# Mutational analysis of a nanobody interface with TsaE

The site on bacterial TsaE, a tRNA threonylcarbamoyladenosine biosynthesis protein, posed a problem of mixed chemistry. Its helices, strands and loops set hydrophobic side chains among charged residues and backbone groups, so a binder had to cover nonpolar surface without stranding polar atoms. All structures and binding outcomes described here came from computation, not measurement.

Target sequence: MRYRLRKRTESPQETQKFGEELAPGLGPGTVVAFFGELGSGKTCLIQGICRGLGVVEPVTSPAFVIINEYQGRLPVYHFDLYRIKSLFELYELGCEEYFYGSGVCLIEWAEKAGDLLPEDSLRVSLRRLAENVREIAVNGNVDIGPYTA

Starting nanobody: DVQLVESGGGLVQPGGSLRLSCAASGFTISSYNMSWFRQAPGKEREFIGAILRIGGETYYAVSEKGRFTISRDNSKNTLYLQMNSLRPEDTAVYYCAATKNLNRLGSTRIYAYWGQGTLVTVSS

The predicted pose of the binder on its target:
Amino acid sequence: MRYRLRKRTESPQETQKFGEELAPGLGPGTVVAFFGELGSGKTCLIQGICRGLGVVEPVTSPAFVIINEYQGRLPVYHFDLYRIKSLFELYELGCEEYFYGSGVCLIEWAEKAGDLLPEDSLRVSLRRLAENVREIAVNGNVDIGPYTA
Amino acid sequence: DVQLVESGGGLVQPGGSLRLSCAASGFTISSYNMSWFRQAPGKEREFIGAILRIGGETYYAVSEKGRFTISRDNSKNTLYLQMNSLRPEDTAVYYCAATKNLNRLGSTRIYAYWGQGTLVTVSS
Repeated sequence: MRYRLRKRTESPQETQKFGEELAPGLGPGTVVAFFGELGSGKTCLIQGICRGLGVVEPVTSPAFVIINEYQGRLPVYHFDLYRIKSLFELYELGCEEYFYGSGVCLIEWAEKAGDLLPEDSLRVSLRRLAENVREIAVNGNVDIGPYTA
Repeated sequence: DVQLVESGGGLVQPGGSLRLSCAASGFTISSYNMSWFRQAPGKEREFIGAILRIGGETYYAVSEKGRFTISRDNSKNTLYLQMNSLRPEDTAVYYCAATKNLNRLGSTRIYAYWGQGTLVTVSS
């Protein structure tokens, strides 16, 4: 069972600010799955989230790695699955240690994770409405999935 | 000092209505997701619903099927639960709780603040 909230942003700065607003809600072991077409603002929103989590390094797209690791108030694991060839490749990278660990996972192109994606992942969809306008939908869980203490 | 204090509980007949209040002090309720839970004798705490800090939208456990309404009055820093068409199985201690977390709103473990509860008894 899920809840849904929607936000319309009218600039990259507003998208990053919304990411900062989401960050306090991301506790230990949170997995956030991002969905949306290329150019929909996923990385922009993630940059805002990381800033809100206290990450001070530049947050960039993973050109050569699938996983970038940062440290904010919690460990932050930024996945970009665009180039993943198979679920087996993702599994072999140790995704279970990340997804079921105590940090925060931010996963771009999360549809590529298939059944490896935790059922209780927070789901964020982005849609480009105009050049600088985005619709961002956050689908969170109400029902208790398996949780760690 | 953070405090949540529920009130408005009592004895009500089946089919009746009751409004619970949750007065907050020491923090601003609009900065948190505010939730209602209940605990019947011998049972675990059960999520009823929440009002979200982002957007102010409400969400309810499916089992309530539109009988309960959550609202808040930010000027009074108070959360409300309006309960209609009450049934004997609604007998429980009702708690309000606060969290900033966006996920697993039904899990009691994510809530930083809890009230002490107010008893609602539905009986003839």

Residues are numbered sequentially along each chain, not by an antibody scheme. Each design was made from the incumbent, the best sequence up to that point.

## 1. I54V and R104L

Predicted binding after I54V and R104L was far worse than that of the starting nanobody. In CDR2, Ile54 had rested against target Leu5, Glu21 and Leu22. In CDR3, Arg104 had formed a salt bridge with target Asp120 and a backbone hydrogen bond with Asn141. The variant could not be placed reliably, and neither mutation could be singled out.

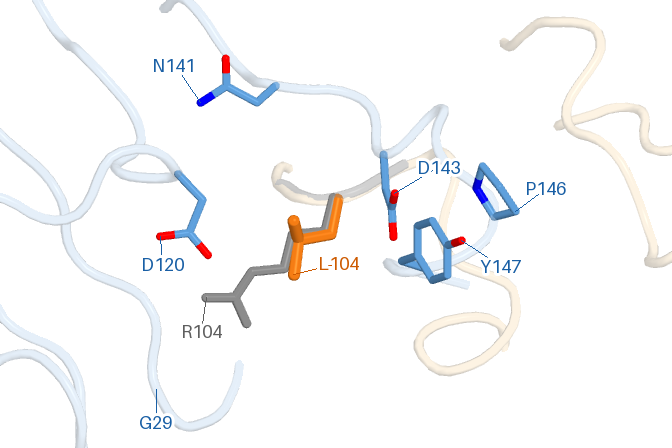
R104L is shown near target Asp120 and Asn141, with the old side chain gray, the new one orange and target residues blue. Each close-up shows one of several predicted models, with close polar atoms joined by dashes; only those that persist from model to model count as bonds in the text.

## 2. R104I

Compared with the incumbent, the R104I variant was predicted to bind far worse. No dependable complex emerged to explain why. A hydrophobic, β-branched side chain may have fitted poorly beside target Asp120, where the binder's backbone had bonded to target Asn141.

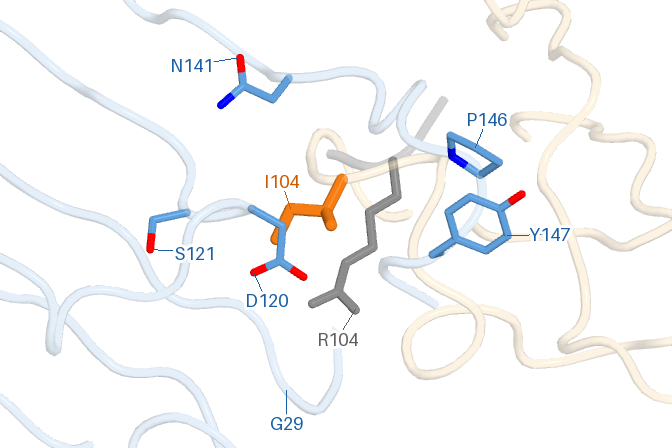
R104I is shown with target Asp120, Ser121 and Asn141.

## 3. K100W and L105I

K100W with L105I appeared to impair modelled binding severely. In CDR3, Lys100 had contacted target Pro24, while Leu105 had lain against target Tyr3 and shared a backbone hydrogen bond with Asn141. Either the bulky indole or the altered branching could have disturbed the loop, but the variant's placement was uncertain.

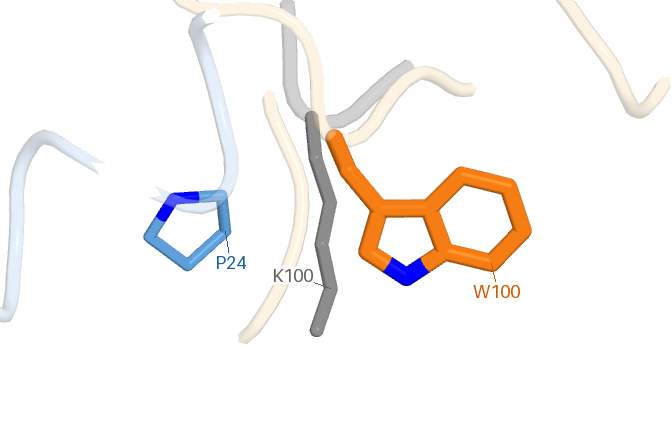
K100W, overlaid on the earlier pose, is shown beside target Pro24.

## 4. L102N and L105F

After L102N and L105F, computed binding was far worse than the incumbent's. CDR3 Leu102 had nestled among target Leu22, Gly25 and Leu122, its backbone bonded to Tyr3 and Gly25. Polar asparagine may have suited those neighbours poorly, or phenylalanine may have crowded target Tyr3. No trustworthy structure was available to decide.

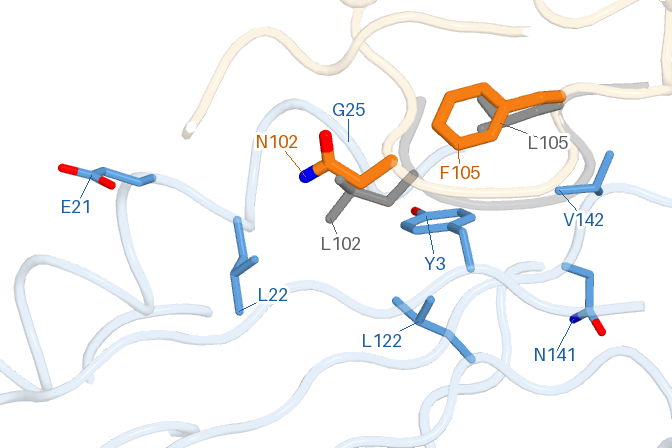
L102N and L105F, overlaid on the earlier pose, are shown with target Tyr3, Leu22 and Leu122.

## 5. N103H and S107R

The variant carrying N103H and S107R was judged far worse in predicted binding. CDR3 Asn103 had hydrogen-bonded to the target backbone at Asp120 and Asn141, and Ser107 had touched target Ile144 and Tyr147. Histidine may not have reproduced the amide's geometry, although the variant had no well-defined binding mode and arginine could also have been responsible.

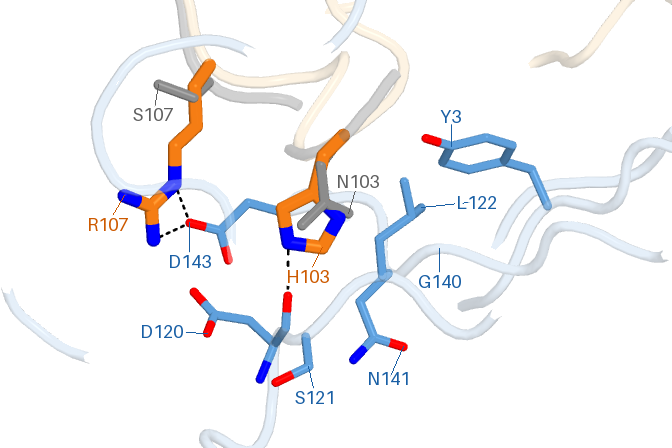
N103H and S107R are shown with target Asp120, Leu122 and Asn141.

## 6. L102M and L105N

L102M with L105N appeared to weaken predicted binding greatly. Methionine kept binder position 102 hydrophobic but changed its shape, while asparagine put a polar group where leucine had met target Tyr3. The model gave no reliable contacts. None of the mutations so far was retained.

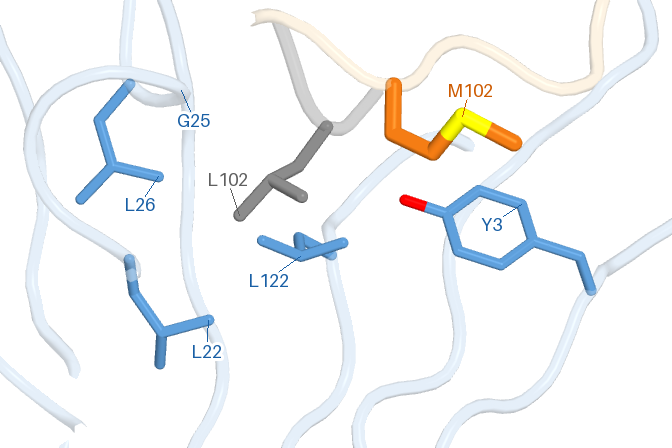
L102M, overlaid on the earlier pose, is shown with target Leu22, Gly25 and Leu122.

## 7. R53Y

Predicted binding after R53Y was far better than the incumbent's. CDR2 Arg53 had hydrogen-bonded to the backbone of target Glu21. Tyr53 bonded to the target backbone at Glu21, Leu22 and Gly25 and lay against Gly25. Because glycine has no side chain, it probably let the ring approach closely. Binder Leu52 gained contact with target Leu5, while binder Leu102 lost target Leu122. R53Y was carried forward.

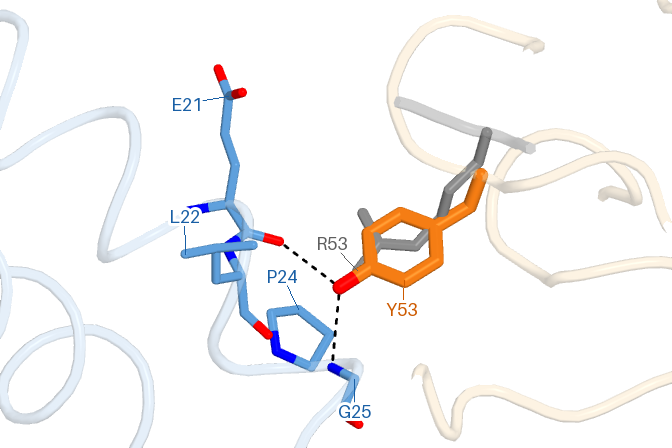
R53Y is shown with target Glu21, Leu22 and Gly25.

## 8. G55L and R109L

Set against the new incumbent, the variant with G55L and R109L was predicted to bind better. CDR2 Gly55 had made no persistent contact, whereas Leu55 reached target Lys7 and Phe18. CDR3 Arg109 had only grazed target Tyr147, and Leu109 found no stable partner. Added nonpolar packing at position 55 was a plausible explanation, but the mutations were not separated. Both were kept.

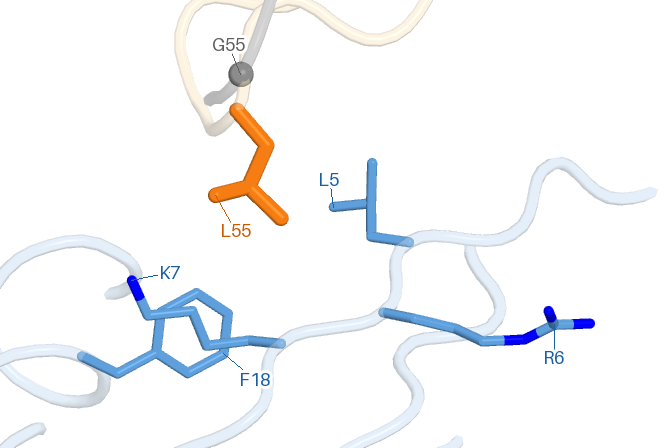
G55L is shown with target Lys7 and Phe18.

## 9. Y59V and R104G

Y59V with R104G appeared to improve modelled binding. In CDR2, Val59 kept the tyrosine's contact with target Tyr3 but gave up Arg2 and Val142. Binder Gly104 lost the salt bridge to target Asp120 and contact with Ile144, yet preserved the backbone bond to Asn141, to which binder Asn103 gained a hydrogen bond. Glycine may have let the loop settle more easily, though its contribution was not isolated. Both mutations entered the incumbent.

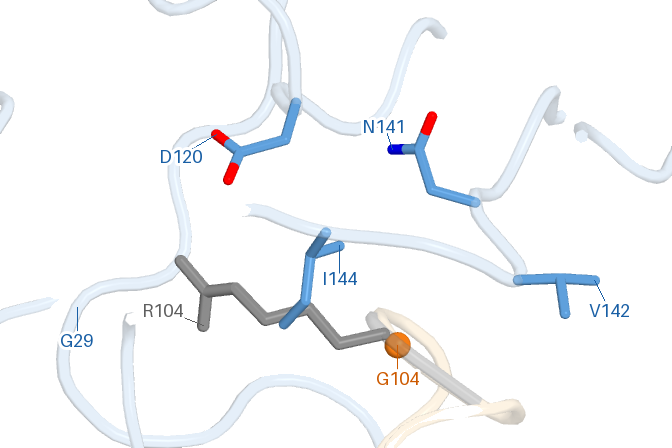
R104G is shown with target Asp120, Asn141 and Ile144.

## 10. L55V and N101A

Computed binding after L55V and N101A was far worse than the incumbent's. The shorter binder Val55 lost target Phe18 and only brushed Leu5, Arg6 and Lys7. CDR3 position 101 made marginal contacts before and after, but binder Leu105 lost its backbone bond to target Asn141. Reduced packing, a shifted loop or both may have contributed. The pair was discarded.

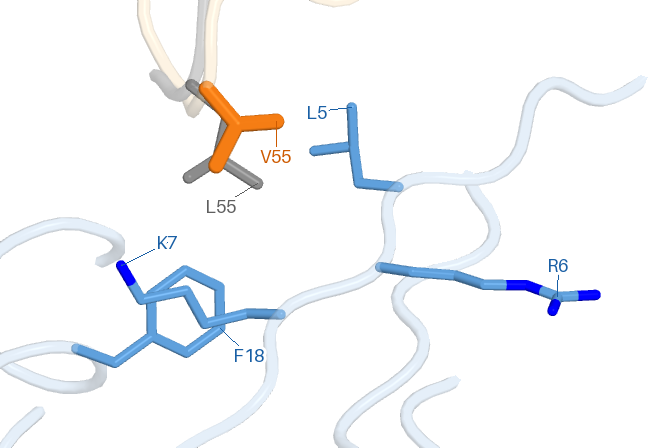
L55V is shown with target Leu5, Lys7 and Phe18.

## 11. Y53N and L109V

The variant with Y53N and L109V was judged worse in predicted binding and was not kept. Binder Asn53 maintained none of the tyrosine's bonds to the target backbone, perhaps for lack of reach. Its neighbours Ile54 and Leu55 lost target Glu21 and Phe18, respectively. New contacts, including binder Val109 with target Tyr147, apparently did not compensate.

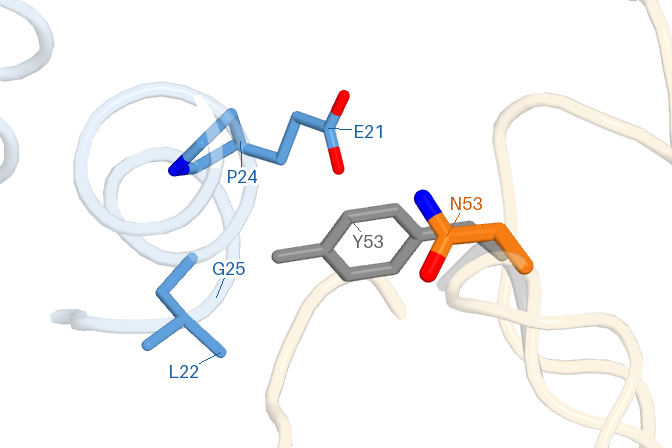
Y53N is shown with target Glu21, Leu22 and Gly25.

## 12. L52G and L105W

L52G with L105W appeared to impair predicted binding severely, and both were dropped. Glycine removed the CDR2 leucine's packing against target Tyr3 and Leu5. Binder Trp105 still met target Tyr3 but lost the backbone bonds to Asn141 and Val142, and binder Asn103 lost a bond to target Asn141. The indole may have displaced CDR3, though the gap in CDR2 could have mattered as much.

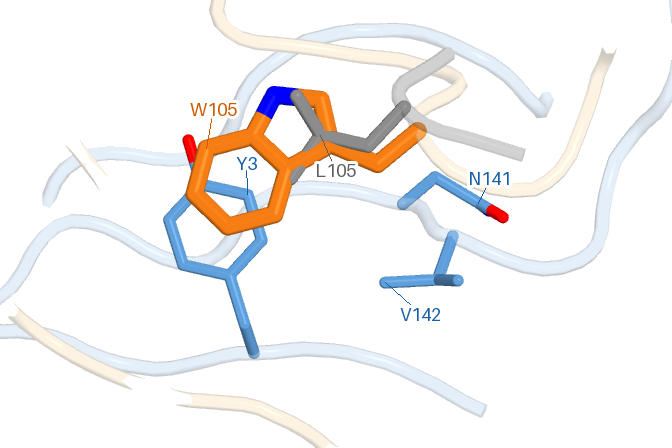
L105W is shown with target Tyr3, Asn141 and Val142.

## 13. L55G and G104R

After the reversions L55G and G104R, predicted binding was worse than that of the incumbent, which remained in place. Binder Arg104 recovered its salt bridge with target Asp120, while binder Gly55 relinquished target Lys7 and Phe18. Binder Ile54 also lost target Phe18 and Glu21. The ion pair seemingly could not make up for the lost packing.

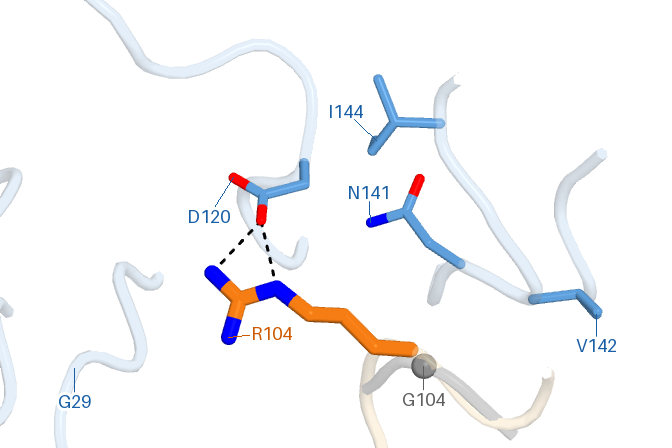
G104R is shown with target Asp120 and Asn141.

## 14. S107K

The S107K variant was judged about equivalent to the incumbent in computed binding. CDR3 Ser107 had only skimmed target Val142, whereas Lys107 lay along target Ile144, Gly145 and Tyr147. Other CDR3 residues gained contacts with target Pro146 and Tyr147. The larger interface did not explain the unchanged outcome, and the mutation was not adopted.

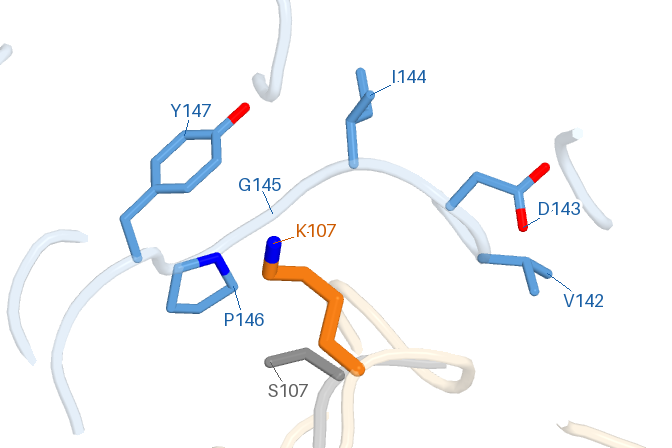
S107K is shown with target Ile144, Gly145 and Tyr147.

## 15. I54T

I54T appeared to impair modelled binding. Binder Ile54 had fitted against target Phe18, Glu21 and Leu22, while Thr54 contacted only target Leu5. The smaller, more polar side chain probably covered this largely hydrophobic helix face less well. Isoleucine was retained.

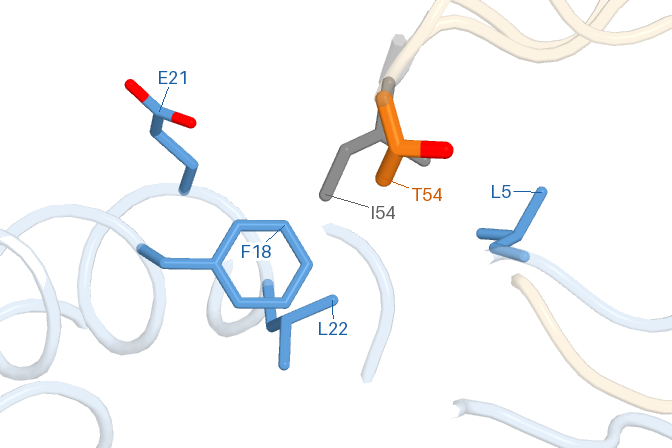
I54T is shown with target Leu5, Phe18, Glu21 and Leu22.

## The resulting interface

Design 9 was the best overall, with predicted binding far better than the starting nanobody's and a confidently modelled interface. It carried R53Y, G55L, Y59V, R104G and R109L.

Final sequence: DVQLVESGGGLVQPGGSLRLSCAASGFTISSYNMSWFRQAPGKEREFIGAILYILGETVYAVSEKGRFTISRDNSKNTLYLQMNSLRPEDTAVYYCAATKNLNGLGSTLIYAYWGQGTLVTVSS

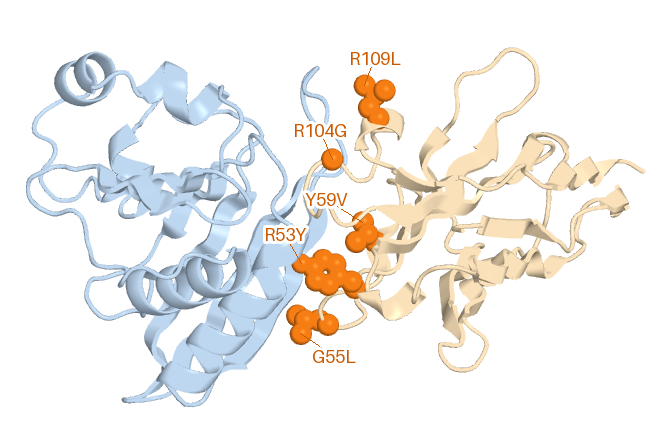
The final complex is shown with the target pale blue, the binder pale orange and the side chains that differ from the start as orange spheres.

In CDR2, the predictions favored tyrosine at position 53, bonded to the target backbone at Glu21, Leu22 and Gly25. This was the only gain traced to a single mutation. Around it they favored large aliphatic side chains: Leu52 against target Tyr3 and Leu5, Ile54 against the helix, and Leu55 against target Lys7 and Phe18. Every design that shortened one of these fared worse, although only position 54 was tested alone.

In CDR3, the predictions favored keeping Leu102 against target Gly25, the Asn103 amide bonded to target Asp120 and Asn141, and Leu105 against target Tyr3, with the backbone of binder residues 104 to 106 paired to target Asn141 and Val142. The salt bridge from binder position 104 was dispensable, and extra contacts from position 107 brought no clear benefit. The predictions argued against branched hydrophobic residues at 104 and, on the evidence of paired mutations only, against replacing Leu102, Asn103 or Leu105.